Researcher: The starting design is a 72-residue minibinder against a TOBE domain-containing protein from Eubacteriales.

Target sequence: MKLSARNKFIGKVTDVTRGAVNGIVKIELSNGQHITSSITLEAIDDLDITVGKEVTAIIKSTSVLIGRGQLTLSARNKLSGTIIDINRGAVNAIVKVELPSNVVISSSITLEAVDELDLTVGTEVTAVVKASEVLIMA

Starting design: MTLEEFKKLIQGAPESEVKGLFREFKRSVNPHESAFQVLKRFYAKISKYVTPAQMEKILDYIDEHDDEDFNQ

Computed backbone of the complex, before any changes:
């Protein structure tokens, strides 16, 4: 059976940087950490995303990668934490990572990845999410 | 299904029909794009036509279907 999870974080917009097609929206979470989302300039305008606005970041658990040690990925979101739960299904596991101030992010990865990375409760890890995989709901 | 057709159909649709409507919209937009990316691309255009309860159903659909590769 496939396990699924969804991450939902309420935050406040702290920066909007406009590029040619996309803007980069930076969101401060309740624990002081930041999540960055890459969305179109049209979406920024249509949703009236400005500094100070309260928004919700939605991240699929399968978009959250788990890494150990030094990371060389170009991902914009790297959130350090400690594994507090590994729930193994038939083909995947949901790994819960506790971030500062008891904020939790869930990752859905293959059982092979859990074994290859030697993940257990208490392992220090980095949760990694591409900015393009963060949906802003306003 | 076009964006304008989706907007019309989703307004007033019972929650039981929402997943089917979004599935058909997603297929019409790009059958190779994930449902999450379709929602992300169109969220700003549809958000005021979709109730919070309907949005939860769309998110449920994404949870159920986007990562079917794990089942292989």
């Amino acid at each position: 059976m496939k396990l699924s999870a969804r991450n939902k974080f309420i935050g406040k917009v702290t920066d909007v940087t406009r590029g040619a097609v996309n803007g980069i929206v930076k969101i401060e979470l309740s624990n002081g950490q930041h999540i960055t989302s890459s969305i179109t300039l049209e979406a920024i305008d249509d949703l009236d995303i400005t500094v100070g606005k309260e928004v919700t970041a939605i991240i699929k658990s399968t978009s959250v990668l788990i890494g150990r040690g030094q990371l060389t990925l170009s991902a914009r979101n790297k959130l350090s934490g400690t594994i507090i739960d590994i729930n193994r299904g038939a083909v995947n596991a949901i790994v819960k990572v506790e971030l500062p101030s008891n904020v939790v992010i869930s990752s859905s990865i293959t059982l092979e990845a859990v074994d290859e990375l030697d993940l257990t409760v208490g392992t220090e890890v980095t949760a990694v999410v591409k900015a393009s995989e963060v949906l802003i709901m306003a | 299904m076009t964006l304008e057709e989706f907007k019309k159909l989703i307004q007033g649709a019972p929650e039981s029909e929402v997943k089917g409507l979004f599935r058909e919209f997603k297929r019409s937009v790009n059958p190779h794009e994930s449902a999450f990316q379709v929602l992300k691309r169109f969220y700003a255009k549809i958000s005021k036509y979709v109730t919070p309860a309907q949005m939860e159903k769309i998110l449920d659909y994404i949870d159920e279907h986007d990562d079917e590769d794990f089942n292989q």

How does it sit?

Modeller: Mainly on its third and fourth helices. Helix 3 lies against the target's Ser132 to Ala138 stretch and the helix bearing Glu42 to Leu47. Helix 4 and the following loop offer acidic side chains to the target's Arg6, Lys8 and Lys60. All structures and outcomes here come from computational prediction and assessment of the interface, not from measurement.

Researcher: The first step is D66S. The binder's Asp66 forms a salt bridge with target Lys60. What happens?

Modeller: Predicted binding is about the same, so the starting design remains the current lead. Ser66 hydrogen-bonds to target Ser4, while the binder's Asp63 and Asp67 reach the target's Lys2 and Leu3, respectively. These gains may offset the lost bridge.

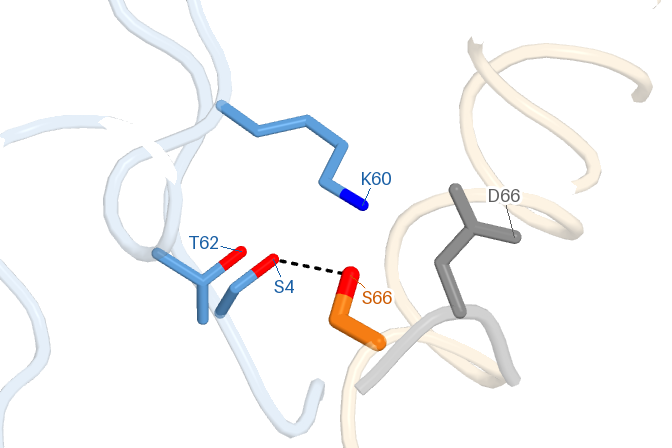
D66S near target Ser4, Lys60 and Thr62, with the old side chain gray, the new one orange and target residues blue. The close-ups each come from a single predicted structure, whose polar contacts are dashed; the discussion ignores those that don't recur across predictions.

Researcher: What about L59F? Leu59, on binder helix 4, rests against target Arg6.

Modeller: That variant is expected to be a weaker binder and is dropped. It cannot be placed reliably on the target, so its contacts are unknown. A rigid ring may fit poorly where leucine sits.

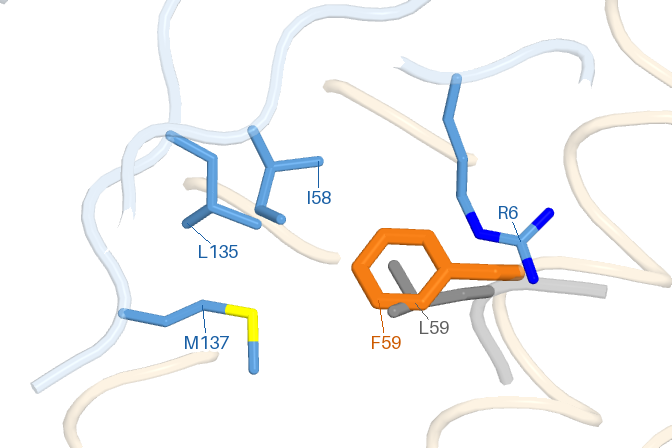
L59F with target Arg6, Ile58, Leu135 and Met137.

Researcher: And F36D? The binder's Phe36, on helix 3, lies against target Lys60, Glu133 and Leu135.

Modeller: Weaker binding is expected, and Phe36 stays. The binding position becomes uncertain. Aspartate probably cannot replace the ring's broad nonpolar surface, and it could repel target Glu133.

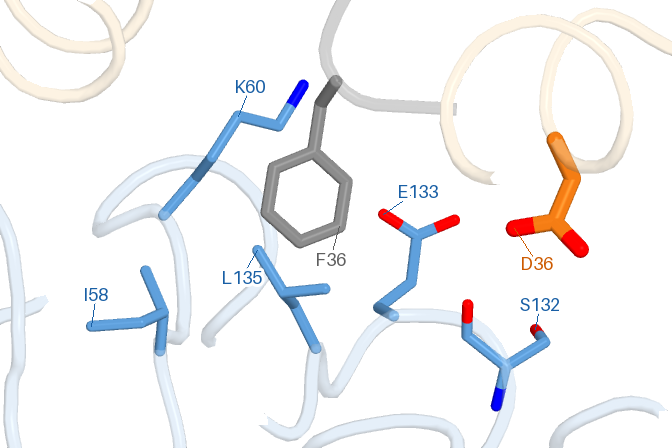
F36D, laid onto the earlier design's pose, with target Ile58, Lys60, Ser132, Glu133 and Leu135.

Researcher: K45R changes a helix 3 lysine that forms salt bridges with target Glu42 and Asp46. How does it fare?

Modeller: It is expected to bind about as well, and is not kept. Arg45 only grazes those acids, which suggests that the bridges add little, as is common for exposed charge pairs.

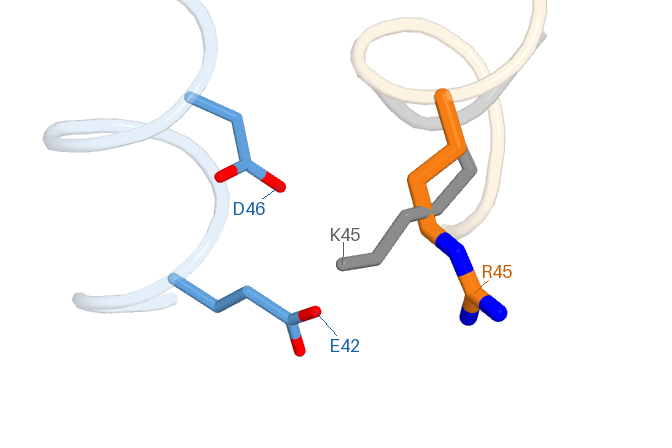
K45R with target Glu42 and Asp46.

Researcher: Next door is A44H. The binder's Ala44 touches target Ala43 and Leu47.

Modeller: This one is expected to be a stronger binder and becomes the current lead. His44 keeps those contacts, extends to target Glu42 and Asp46, and hydrogen-bonds to Asp46. The ring probably fills space that alanine leaves empty while giving the acid a polar partner.

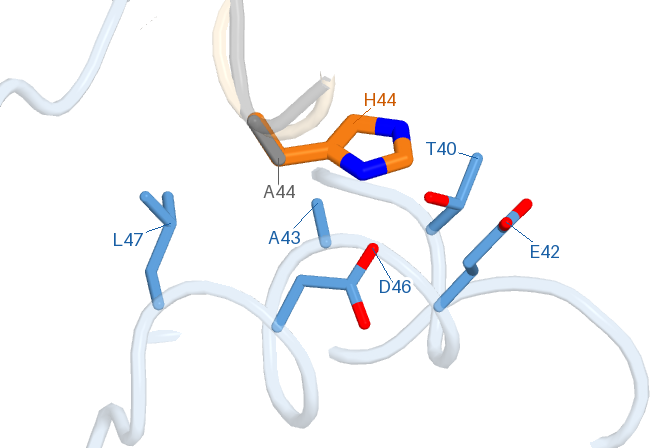
A44H with target Thr40, Glu42, Ala43, Asp46 and Leu47.

Researcher: What does E15L do? Glu15, on binder helix 2, has no lasting contact with the target.

Modeller: The expectation is a stronger binder, so Leu15 joins His44 in the current lead. Leucine makes no stable target contact either, and the interface does not explain the gain.

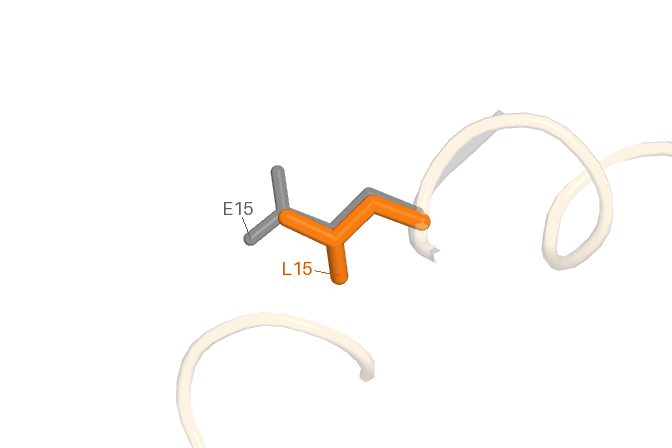
E15L, with no target residue close enough to be drawn.

Researcher: Now L59V. In the current lead, Leu59 rests on target Arg6 and also makes a backbone hydrogen bond with it.

Modeller: The variant is expected to be a much weaker binder and is discarded. No dependable arrangement of the complex emerges. Valine is shorter, branches near the backbone and suits helices less well. Taken with phenylalanine, this suggests that being hydrophobic is not enough here.

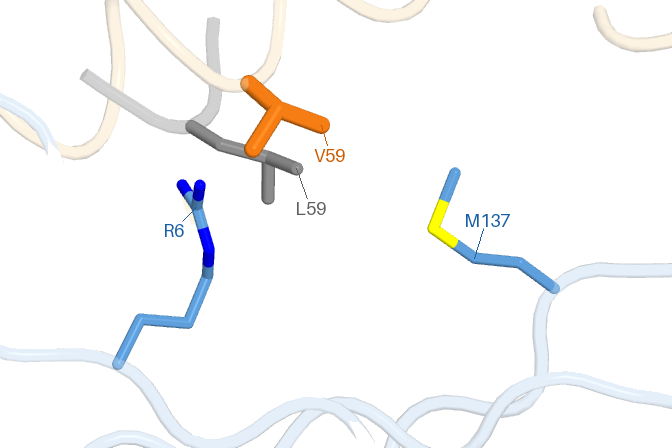
L59V with target Arg6 and Met137.

Researcher: What about L59A together with F70H? Leu59 has the same contacts with target Arg6, and Phe70, in the binder's tail, just brushes target Thr62.

Modeller: A much weaker binder is expected, and neither mutation is kept. Again the placement is unreliable. The effects cannot be separated, though the result fits the idea that position 59 needs leucine's size and shape.

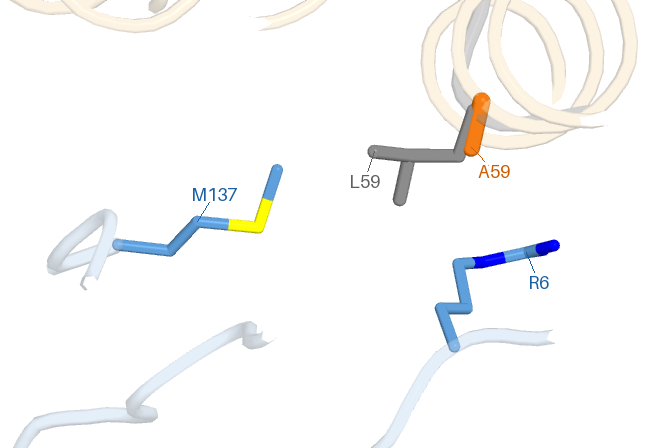
L59A with target Arg6 and Met137.

Researcher: Another step pairs M55E with F70A. Met55, on binder helix 4, lies against target Met137, and Phe70 still skims target Thr62.

Modeller: Together they give what is expected to be a stronger binder, and both enter the current lead. Glu55 hardly reaches Met137, and Ala70 has no persistent contact. The binder's Leu59 now meets target Ile58 and Met137, while its Gln37 loses a hydrogen bond to target Ser132 and its Tyr43 leaves target Leu135. Better seating of Leu59 may outweigh those losses, but neither mutation can be credited alone.

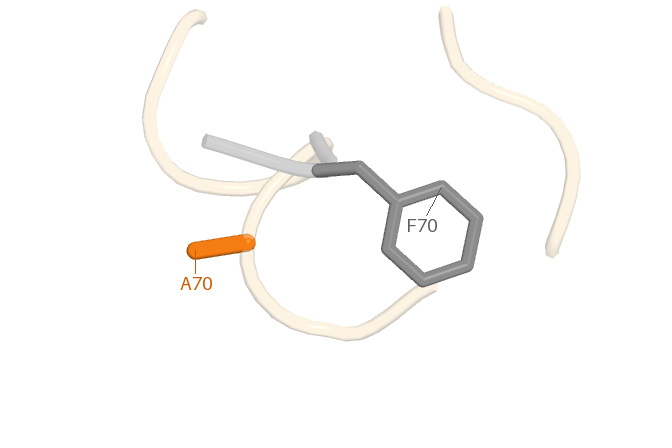
F70A, with no target residue close enough to be drawn.

Researcher: And F36V? The binder's Phe36 still covers target Lys60, Glu133 and Leu135.

Modeller: It is expected to bind far more weakly, so the current lead stands. Val36 retains only Lys60. The binder's Lys40 also loses its packing against target Val134, although Glu55 settles against target Met137. Since aspartate and valine both fall short, the site probably needs a large ring to span it.

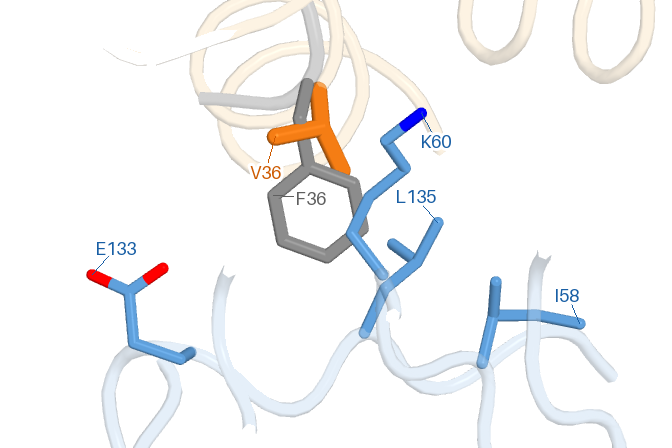
F36V with target Ile58, Lys60, Glu133 and Leu135.

Researcher: What comes of S47K? Ser47, on binder helix 3, makes only glancing contact with target Leu47.

Modeller: A stronger binder is expected, and Lys47 is carried forward. It hydrogen-bonds to the backbone of target Ala138, and the binder's Gln37 regains its bond to the backbone of target Ser132. Lysine's length probably lets it reach a partner that serine cannot.

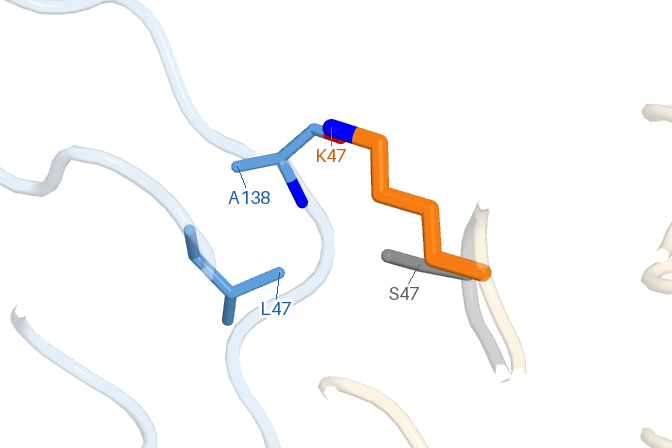
S47K with target Leu47 and Ala138.

Researcher: How about I62V? Ile62, on binder helix 4, leans on target Lys60.

Modeller: That is expected to make a weaker binder, so Ile62 stays. Val62 no longer holds contact with the target. The binder's Glu56 loses its salt bridge to target Lys8, and Leu59 leaves target Ile58, though Asp67 gains a bridge to target Lys2. Isoleucine's extra carbon may help seat the whole helix.

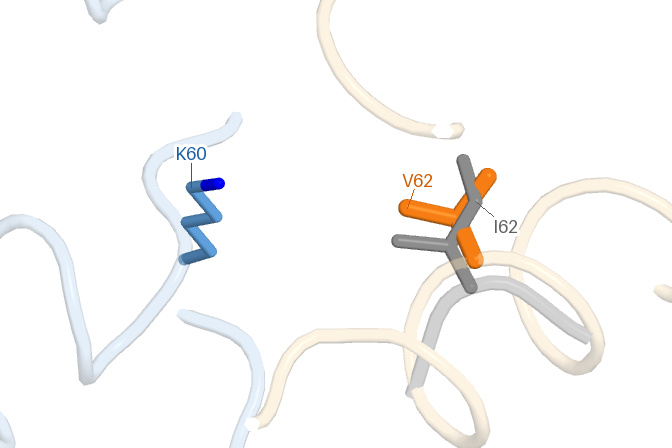
I62V with target Lys60.

Researcher: K57Q is on the same helix, where Lys57 makes no regular target contact. What is the effect?

Modeller: Expected binding is essentially unchanged, and the mutation is left out. Gln57 also stays clear of the target, so this charge seems to matter little.

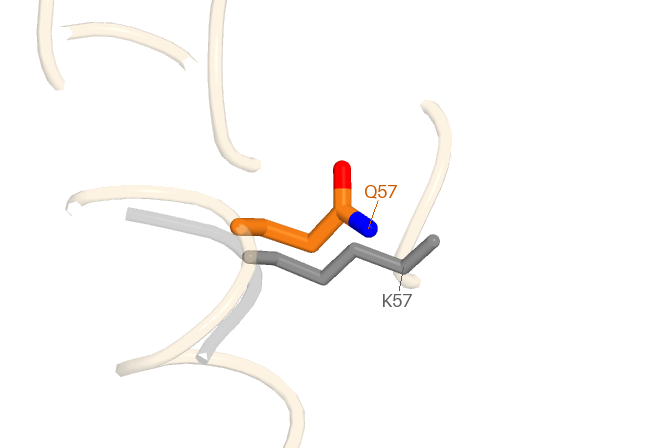
K57Q, with no target residue close enough to be drawn.

Researcher: And Q11K? Gln11 sits in a binder loop without sustained target contact.

Modeller: The variant is expected to be a comparable binder, and the current lead stays. Lys11 finds no partner on the target, which probably explains why the added charge makes little difference.

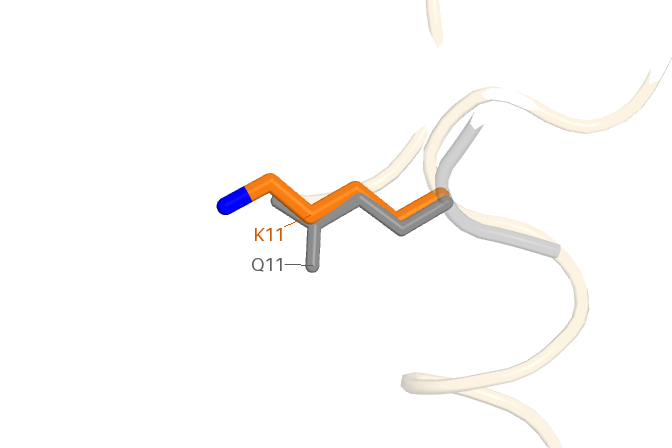
Q11K, with no target residue close enough to be drawn.

Researcher: What about F42Y? Phe42 is on binder helix 3 but does not consistently touch the target.

Modeller: No real change in binding is expected, and Phe42 is retained. Tyr42 does not engage the target either, so its hydroxyl apparently has nothing to add there.

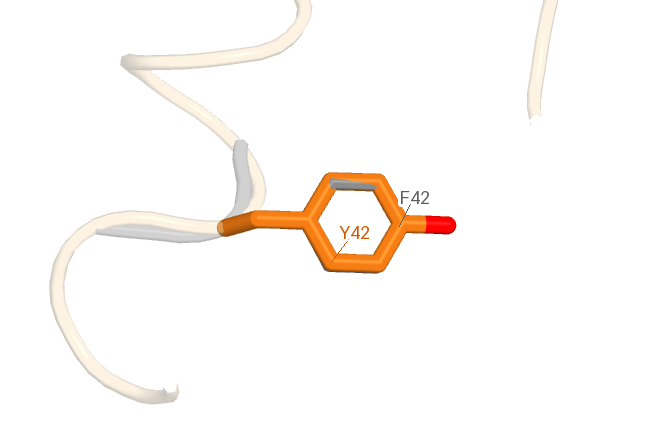
F42Y, with no target residue close enough to be drawn.

Researcher: And L39Y? Leu39, on binder helix 3, sits against target Leu135.

Modeller: This is expected to be a far weaker binder and is set aside. Tyr39 still touches Leu135, and the binder's Tyr43 and Lys47 gain packing against target Leu135 and Leu47, respectively. But on helix 4, Glu56 loses target Lys8, Leu59 loses target Ile58, and Ile62 loses target Lys60. The bulkier ring may wedge that helix away.

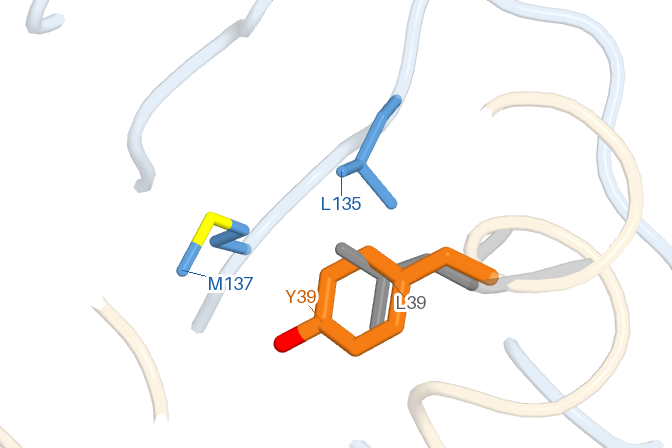
L39Y with target Leu135 and Met137.

Researcher: Which design comes out best overall?

Modeller: The one carrying E15L, A44H, S47K, M55E and F70A. It is expected to be a much stronger binder than the starting design, and its interface is predicted with confidence.

Final design: MTLEEFKKLIQGAPLSEVKGLFREFKRSVNPHESAFQVLKRFYHKIKKYVTPAQEEKILDYIDEHDDEDANQ

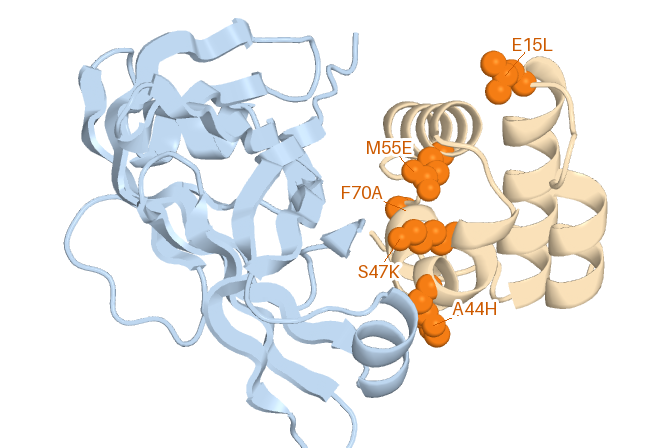
The whole final complex, with the target pale blue, the binder pale orange and side chains that differ from the start as orange spheres.

Researcher: So what does this target want from a binder?

Modeller: The predictions favor a closely fitted nonpolar center. On the binder, that means a large ring at Phe36 over target Ile58 and Leu135, a leucine at 39 against target Leu135, a leucine at 59 against target Arg6, Ile58 and Met137, and an isoleucine at 62 along target Lys60.

Around that center, they favor polar side chains with enough reach: the binder's His44 for target Asp46 and Lys47 for the backbone of target Ala138. The binder's Gln37, Lys40 and Tyr43 also hydrogen-bond to the target's backbone, and its Glu56, Asp60 and Asp63 meet the basic patch at target Arg6 and Lys8, though none of these is tested by mutation. Binder positions 11, 42, 45, 57 and 66 tolerate the changes tried. The predictions argue against shrinking binder residues 36, 59 or 62, and against putting an aromatic ring at 39 or 59.